Learning an antibody interface on a TonB C-terminal domain-containing protein, one mutant at a time

The target is a TonB C-terminal domain-containing protein from Sphingobium phenoxybenzoativorans.

Target sequence: MRYQLALLATFAIPSFACAQTLPPMPTSLESTERLTLPKAARTTAMSSLKGFAAIERGKCKTPVSVQNKLSTVSVPMFVLVSGTGNVSKIVPLNTDCPGLDTVAATEQLRMMKGNTPVPADGQPHWYWTTLDFSVEFQG

Starting antibody, heavy and light variable domains: VH: EVQLQESGPGLVKPSQSLSLTCTVTGYSITSGNLWNWLRQLPGNKLEWMGYIDSEGDAYYNPSLKRRISITRDTSKNQFFLQLNSVTTEDTATYYCARIGLFRGSVKSYWGQGTSVTVSS VL: DIQMTQTTSSLSASLGDRVTISCRASQDIEDFLNWYQQKPDGTVKLLIYYTDELESGVPSRFSGSGSGTDYSLTISNLDQDDIATYFCQQLDEEPPTFGGGTKLEIK

Predicted starting complex, target first:
Amino acid sequence: MRYQLALLATFAIPSFACAQTLPPMPTSLESTERLTLPKAARTTAMSSLKGFAAIERGKCKTPVSVQNKLSTVSVPMFVLVSGTGNVSKIVPLNTDCPGLDTVAATEQLRMMKGNTPVPADGQPHWYWTTLDFSVEFQG
Amino acid sequence: EVQLQESGPGLVKPSQSLSLTCTVTGYSITSGNLWNWLRQLPGNKLEWMGYIDSEGDAYYNPSLKRRISITRDTSKNQFFLQLNSVTTEDTATYYCARIGLFRGSVKSYWGQGTSVTVSS
Amino acid sequence: DIQMTQTTSSLSASLGDRVTISCRASQDIEDFLNWYQQKPDGTVKLLIYYTDELESGVPSRFSGSGSGTDYSLTISNLDQDDIATYFCQQLDEEPPTFGGGTKLEIK
């Protein structure tokens, strides 16, 4: 996946005591660190029901993988973590389903409470991850 | 058709444990869906207590997390509620419920409910 | 926890009437709102999910509307079978929470 590089203008920036500059969002997953969470931090079955309901309500064309009666949808995302280990931003990627993106961002934030890594250099860092939502249809 | 039936003692003394059984017929509790416990406290206060999923993993309301256990016996197609250290504030009608996705719809099927009084 | 408020605890109406039952959330719940009917014998049925989607087998005289923090259930052409208590429930945030209920009586 390739992104166009942006040229940065070099201007003197006034000093402000409370200003903090955030790093630009990554342009590729390959160059971005994968977020690692404890195995106990996982999506709930209820969140999967909400995700699939959001797909239906939005009439979304999101790809659904089916294996052994298990339907799975994956939502990749970038996550910005502050230098002190707080979630600053969650950006769901490449879905055509705003309702699913909302469910995924909410669930990711829940999973990260008490589990957010603290960047070693004390600076904001972008990570990537993927959430899987799965339901078993019965009929 | 799928049916859910709650059973257990209607009277429990304070400080003891409340144990209820939900017997499911017409559908295997290992084949999908979420297997929930809910209760209706006095004053029409409905409270979701938790569920056990088809894989046997349980999830609980944080307000009850230290006192609640939801388990199952797949050979009897039953799932169970245990609520420890009960007080009179746990007097309620208890429901088991099946929640699942059917033809793109989230549906809930509730049992008939069973009344539990916590009293000396 | 998200607080759900049904300010009308009881409502009396005549057969054939139209009634509206209100539900308010303490924060935006993103349309994740269900309506349930509890009959006098204690049985509970889902009526509406996702604010305005009618559950299979529920008569079309039931409808839901709303957004953000304010939601409504409308029952048209009231029937004797509609004697029940109606609850809203949010599913945006765990734990799912319920309104206090609105008891409907037919006079």

Every structure and every binding effect described here is computed, not measured; plausible as they are, they remain predictions.

What's the verdict on D to E at position H:53 together with G to L at position H:104? H: marks the heavy chain, L: the light chain, and target residues carry no prefix; numbering runs straight along each chain. H:D53, in CDR-H2, only grazes A45, and H:G104, in CDR-H3, only grazes E56. Favourable: predicted binding improves, and this mutant becomes the working design. H:E53 still just brushes A45, while H:L104 now rests against F137. The binder also shifts, with H:F102 gaining F52 and A53 and L:E53 losing its salt bridge with R57. Greasy leucine against aromatic F137 probably helps, but the two mutations aren't separated.

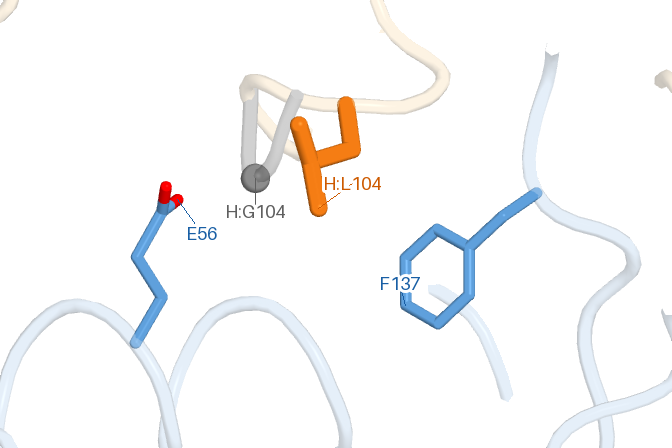
G to L at position H:104, with the old side chain in gray, the new one in orange and target residues E56 and F137 in blue. Only one of the repeated predictions is pictured each time, with dashes for its possible hydrogen bonds; the text follows the consensus of the predictions, so the two can differ.

How should the mutant with D to Y at both L:52 and L:92 be ranked against the working design in predicted binding? L:D52, in CDR-L2, forms a salt bridge with R57. L:D92, in CDR-L3, pairs its charge with K50 and also bonds to it through its backbone. The mutant is predicted to rank far below the reference, so the working design stays. The model can't place either tyrosine reliably, so there are no new contacts to read. Likely, two negative charges facing basic residues are missed, though the pair doesn't say which matters more.

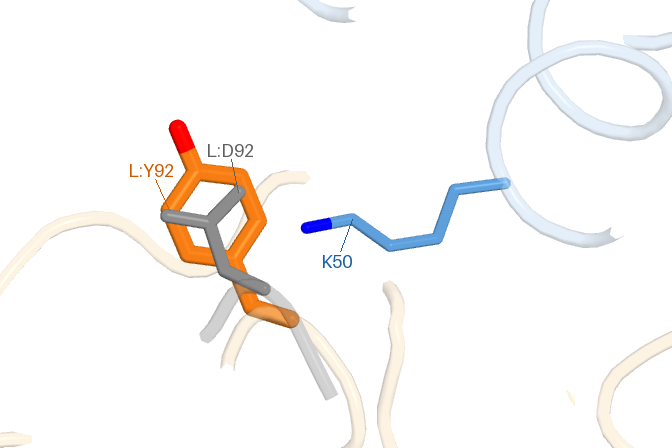
D to Y at position L:92, shown with target residue K50.

Is the mutant with F to H at H:102 and L to Y at H:104 predicted to bind the target more tightly than the working design? Both sit in CDR-H3. H:F102 lies against F52, A53, E56 and F137, and H:L104 against F137. No, less tightly, by the model's estimate, and the mutant is dropped. H:H102 keeps only light touches on F137, Q138 and G139, and H:Y104 grazes E56. The binder shifts, and H:R103 loses its backbone hydrogen bond to E56. Histidine is more polar than phenylalanine, so it probably suits this greasy surface less well.

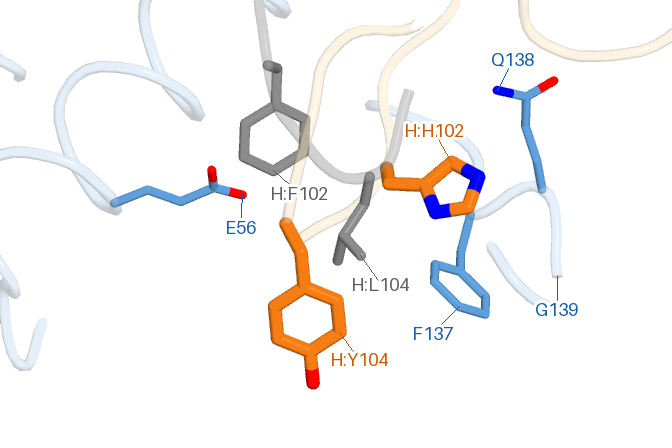
F to H at position H:102 and L to Y at position H:104, with the old binder laid onto the new pose and target residues E56, F137, Q138 and G139 drawn.

I'm curious whether L to M at position L:91 is predicted to hold the target more firmly than the working design does. L:L91, in CDR-L3, has only slight contact with M46 and K50. No, less firmly, the prediction says, and the working design stands. Yet L:M91 itself gains: it lies on M46 and makes a backbone hydrogen bond to K50. The losses are across the interface, where H:L34 leaves L49, H:L101 leaves K50 and H:F102 leaves F52. Those contacts are partly replaced by others, so they don't fully explain the result.

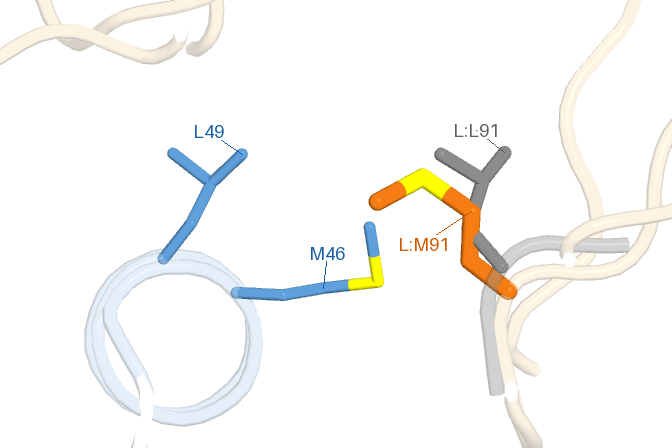
L to M at position L:91, shown with target residues M46 and L49.

What's the verdict on S to I at position H:31 with Y to F at position L:50? H:S31, in CDR-H1, brushes E136. L:Y50, in CDR-L2, covers A53, A54 and R57 and makes a backbone hydrogen bond to R57. Unfavourable, with weaker predicted binding; the mutant isn't kept. L:F50 holds every one of those contacts, while H:I31 has no lasting touch on the target. Elsewhere H:L34 loses M46 and H:R103 loses its backbone bond to E56. The contacts don't show which mutation is responsible.

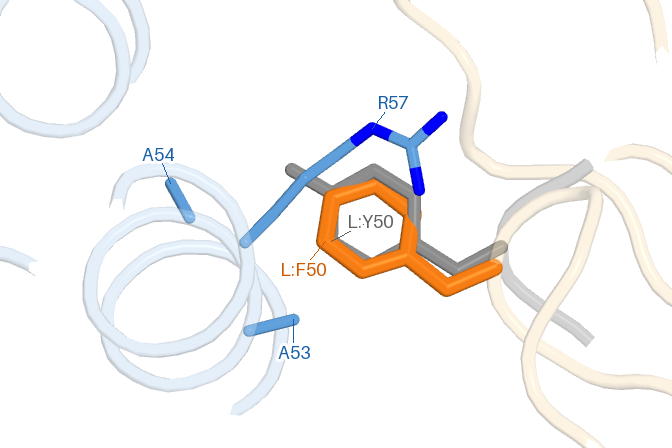
Y to F at position L:50, shown with target residues A53, A54 and R57.

How should the mutant with Y to V at L:50 and D to E at L:52 be ranked against the working design? Here L:Y50 still covers A53, A54 and R57, and L:D52 still has its salt bridge with R57. Far below the reference, as predicted, so nothing carries forward. Neither new side chain is placed reliably. Valine is much smaller than tyrosine and probably covers less of the target, but the longer acid at L:52 could matter too.

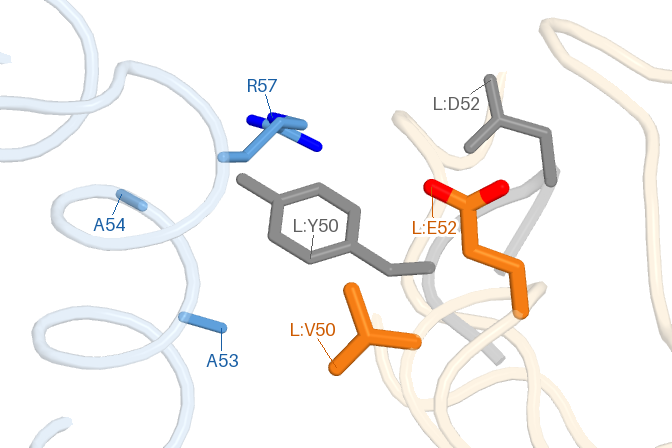
Y to V at position L:50 and D to E at position L:52, shown with target residues A53, A54 and R57.

Is the mutant with D to W at position L:52, and nothing else, predicted to bind the target more tightly than the working design? The residue at stake is the aspartate paired with R57. No, far less tightly in the model, and the working design is unchanged. The tryptophan isn't placed with any confidence. This time the position stands alone: swapping a small negative side chain for a large neutral one beside R57 is probably costly in itself.

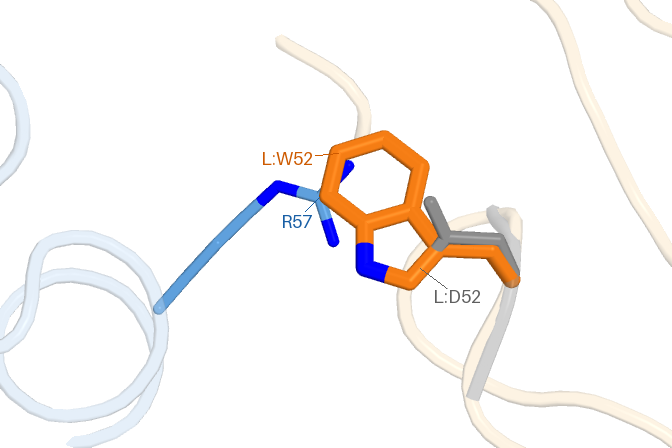
D to W at position L:52, with the variant laid onto the earlier design's pose and target residue R57 drawn.

I'm curious whether L to S at position H:104 is predicted to hold the target more firmly than the working design does. H:L104 is the leucine resting on F137. Yes, more firmly, by prediction, and this mutant becomes the working design. H:S104 touches E56 and F137 only lightly, so the gain probably isn't from more contact there. L:E53 regains its salt bridge with R57, while L:D31 comes away from R57. That restored pairing of opposite charges may be part of the reason.

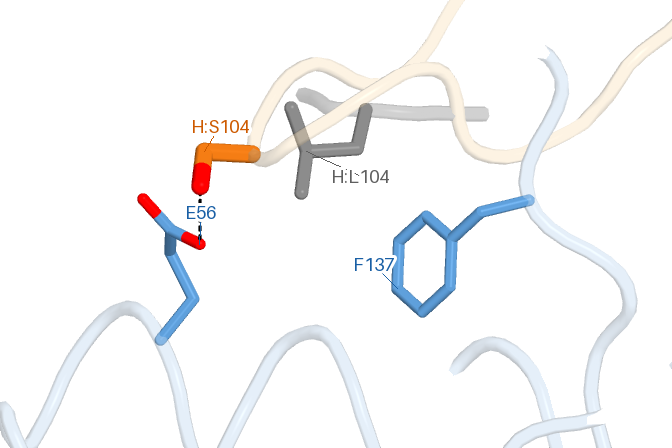
L to S at position H:104, shown with target residues E56 and F137.

What's the verdict on L to F at position H:34 with L to I at position H:101? H:L34, in CDR-H1, sits on A45, M46 and L49; H:L101, in CDR-H3, sits on L49. Unfavourable, with much weaker predicted binding, so the mutant is set aside. H:F34 keeps only A45, and H:I101 keeps L49. H:Y27 gains a hydrogen bond to E136, and H:Y51 gains contact with A45, but L:E53 again loses its salt bridge with R57. That lost charge pair may contribute; the mutations can't be told apart.

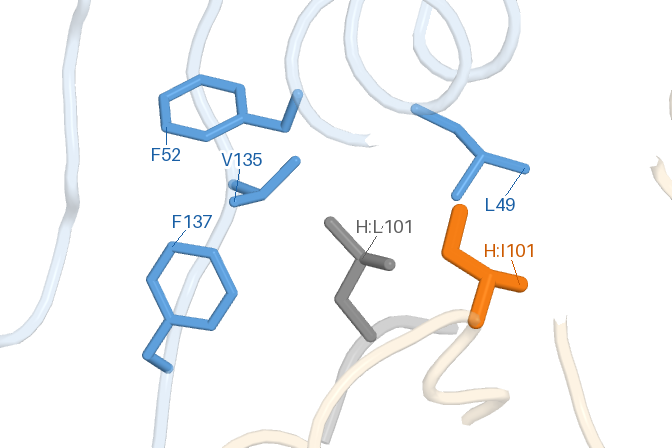
L to I at position H:101, shown with target residues L49, F52, V135 and F137.

How should the mutant with S to Y at H:54 and E to Y at L:94 be ranked against the working design? H:S54, in CDR-H2, has no lasting contact with the target, and L:E94, in CDR-L3, lies on M46. Far below the reference, the model predicts, and the working design stays. Neither tyrosine settles into a dependable position. Tyrosine is far bulkier than serine and may crowd the H:54 site, but that's only a guess.

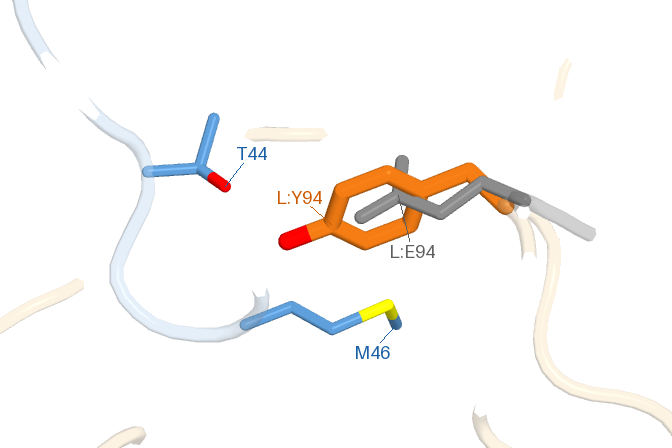
E to Y at position L:94, shown with target residues T44 and M46.

Is the mutant with L to F at H:34 and E to Y at L:94 predicted to bind the target more tightly than the working design? H:L34 covers A45, M46 and L49, and L:E94 covers M46. No, far less tightly, according to the prediction, and it goes no further. Both new side chains are poorly resolved, so the contacts offer no explanation, and neither mutation can be blamed alone.

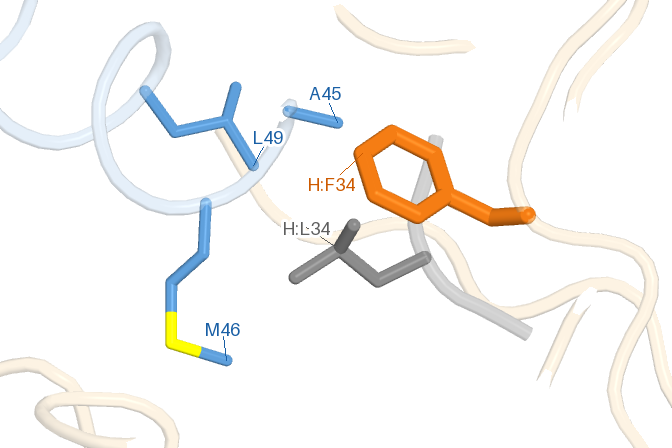
L to F at position H:34, shown with target residues A45, M46 and L49.

I'm curious whether Y to N at L:50 with D to T at L:92 is predicted to hold the target more firmly than the working design does. L:Y50 covers A53, A54 and R57 and has its backbone bond to R57; L:D92 has both a salt bridge and a backbone bond to K50. No, far less firmly, as modelled, and the mutant is dropped. L:N50 keeps just a hydrogen bond to R57, and L:T92 just the backbone bond to K50. L:D52 also loses its salt bridge with R57. Losing charge pairs with two basic residues probably hurts, though the mutations aren't separated.

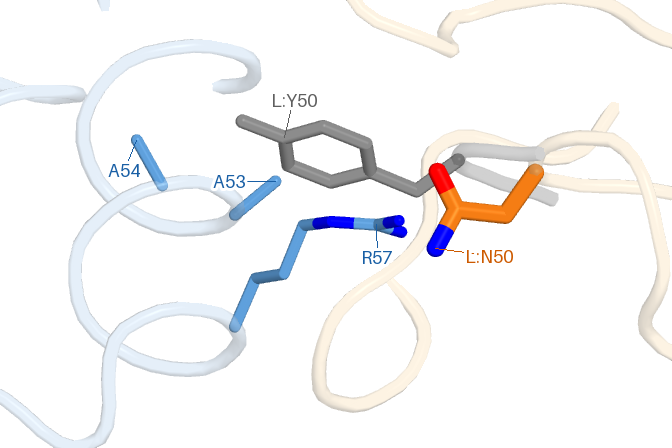
Y to N at position L:50, shown with target residues A53, A54 and R57.

What's the verdict on L to F at position H:34 with E to L at position L:30? H:L34 sits on A45, M46 and L49, and L:E30, in CDR-L1, sits on T102. Favourable: predicted binding improves, and this mutant becomes the working design. H:F34 keeps A45 and L49, and L:L30 reaches both T102 and T106. L:D92 gains a backbone hydrogen bond to R110, though it now lies near the like charge of E107. Greasy leucine may cover this surface better than charged glutamate, but credit belongs to the pair.

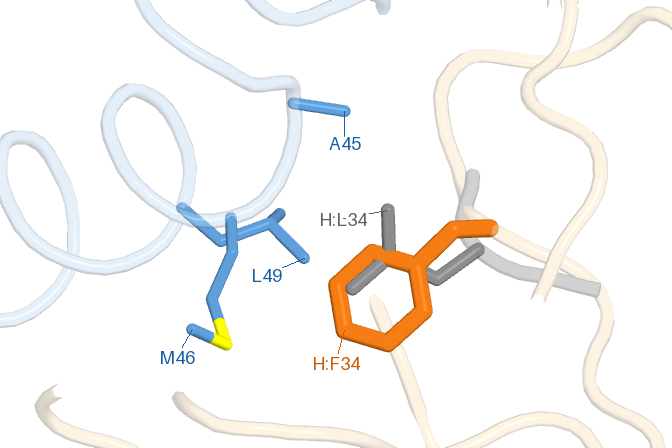
L to F at position H:34, shown with target residues A45, M46 and L49.

How should S to Y at H:54 with E to Y at L:94, now on the new working design, be ranked against it? H:S54 still has no lasting contact, while L:E94 now hydrogen-bonds to T44 and lies on T44 and M46. Far below the reference, by prediction, so the working design stays. H:Y54 just grazes E136, L:Y94 keeps only M46, and H:L101 loses A53. The bulk at H:54 may again fit poorly, but the contacts don't prove it.

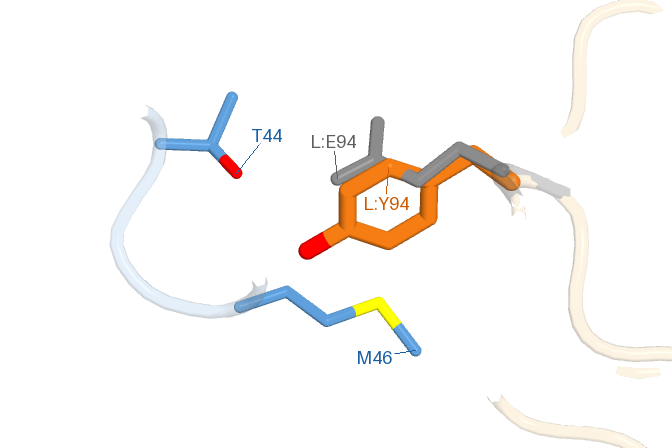
E to Y at position L:94, shown with target residues T44 and M46.

Is the mutant with E to D at H:53 and S to G at H:104 predicted to bind the target more tightly than the working design? H:E53 brushes R42 and A45; H:S104 hydrogen-bonds to E56 through both its backbone and its side chain. No, less tightly, the model suggests, and it isn't kept. H:D53 has no lasting contact, and H:G104 keeps only the backbone bond. Glycine has no side chain to make the second bond, a likely part of the loss.

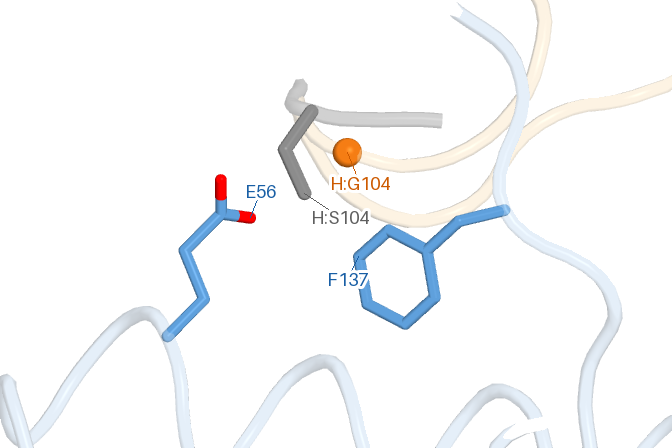
S to G at position H:104, shown with target residues E56 and F137.

I'm curious whether G to A at H:32 with L to D at H:101 is predicted to hold the target more firmly than the working design does. H:G32, in CDR-H1, brushes E136, and H:L101 lies on L49, K50 and A53. No, just about as firmly, in the prediction, and the working design is retained. H:A32 loses its touch, H:D101 keeps only L49, and H:F102 gives up F52, E56 and F137. H:R103 gains A53, but the contacts don't explain why the result is so even.

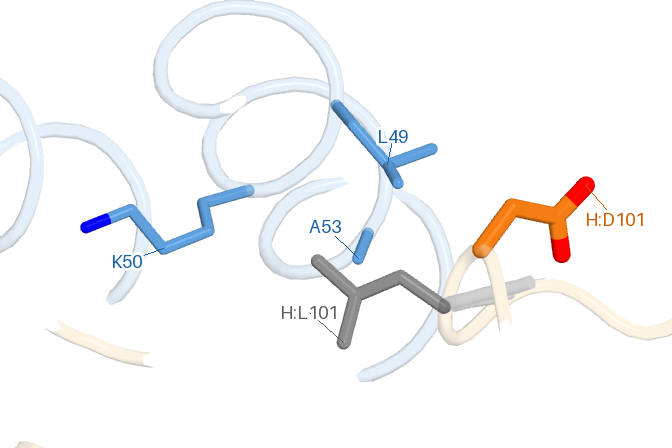
L to D at position H:101, shown with target residues L49, K50 and A53.

What's the verdict on E to Y at position L:94 with P to F at position L:96? L:E94 bonds to T44 and lies on T44 and M46, while L:P96, also in CDR-L3, has no lasting contact. Neutral: predicted binding is about unchanged, and the working design stays. L:Y94 loses its hold, but L:F96 now lies on M46, as does H:Y51. L:E53 loses its salt bridge with R57. The new greasy contact with M46 may offset what is lost.

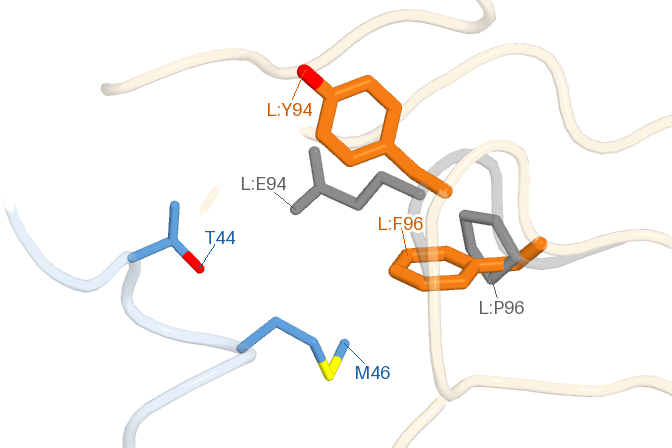
E to Y at position L:94 and P to F at position L:96, shown with target residues T44 and M46.

The best design overall is therefore the one with E at H:53, S at H:104, F at H:34 and L at L:30. It is predicted to bind far better than the start, with moderate confidence in its modelled interface.

Final antibody: VH: EVQLQESGPGLVKPSQSLSLTCTVTGYSITSGNFWNWLRQLPGNKLEWMGYIESEGDAYYNPSLKRRISITRDTSKNQFFLQLNSVTTEDTATYYCARIGLFRSSVKSYWGQGTSVTVSS VL: DIQMTQTTSSLSASLGDRVTISCRASQDILDFLNWYQQKPDGTVKLLIYYTDELESGVPSRFSGSGSGTDYSLTISNLDQDDIATYFCQQLDEEPPTFGGGTKLEIK

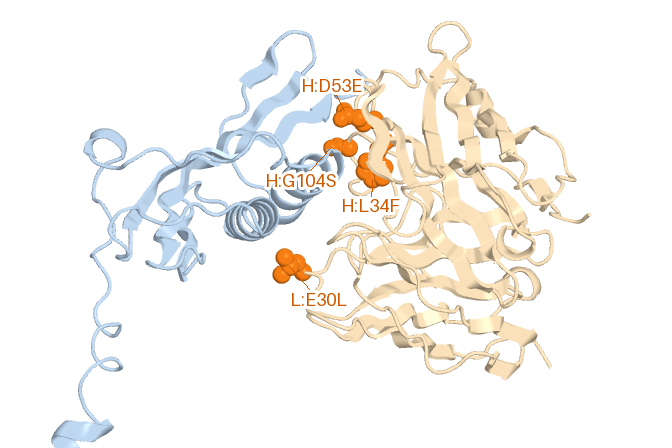
The whole final complex, target in pale blue and binder in pale orange, with the side chains that differ from the start as orange spheres.

What does this target want from a binder? The predictions favor acids on the light chain facing its basic residues. L:52 is the clearest case: aspartate pairs with R57, and tryptophan alone there is predicted to be costly. Glutamate and tyrosine also fare badly at L:52, but only alongside other mutations. Aspartate at L:92, facing K50 and R110, looks valuable too, though its replacements were never tried alone. At L:50, the predictions favor keeping the broad aromatic tyrosine; valine and asparagine both appear in mutants predicted to be much weaker.

The heavy chain covers a greasy patch around A45, L49, F52, A53 and F137. Phenylalanine at H:102 seems to suit it, and histidine there came with a predicted loss. Phenylalanine at H:34 does well beside leucine at L:30 but poorly in two other pairings, so its value may depend on its company. H:101 is less clear: aspartate comes out level and isoleucine much weaker, each with a partner mutation. At H:104, serine is predicted to beat leucine directly, and its side chain can bond to E56. Glutamate at H:53 is favored over aspartate, though never tested by itself.

The predictions also argue against large neutral side chains at L:52, methionine at L:91, and tyrosine at H:54, which does badly twice, both times with tyrosine at L:94. That second tyrosine comes out level beside phenylalanine at L:96, so the blame stays open.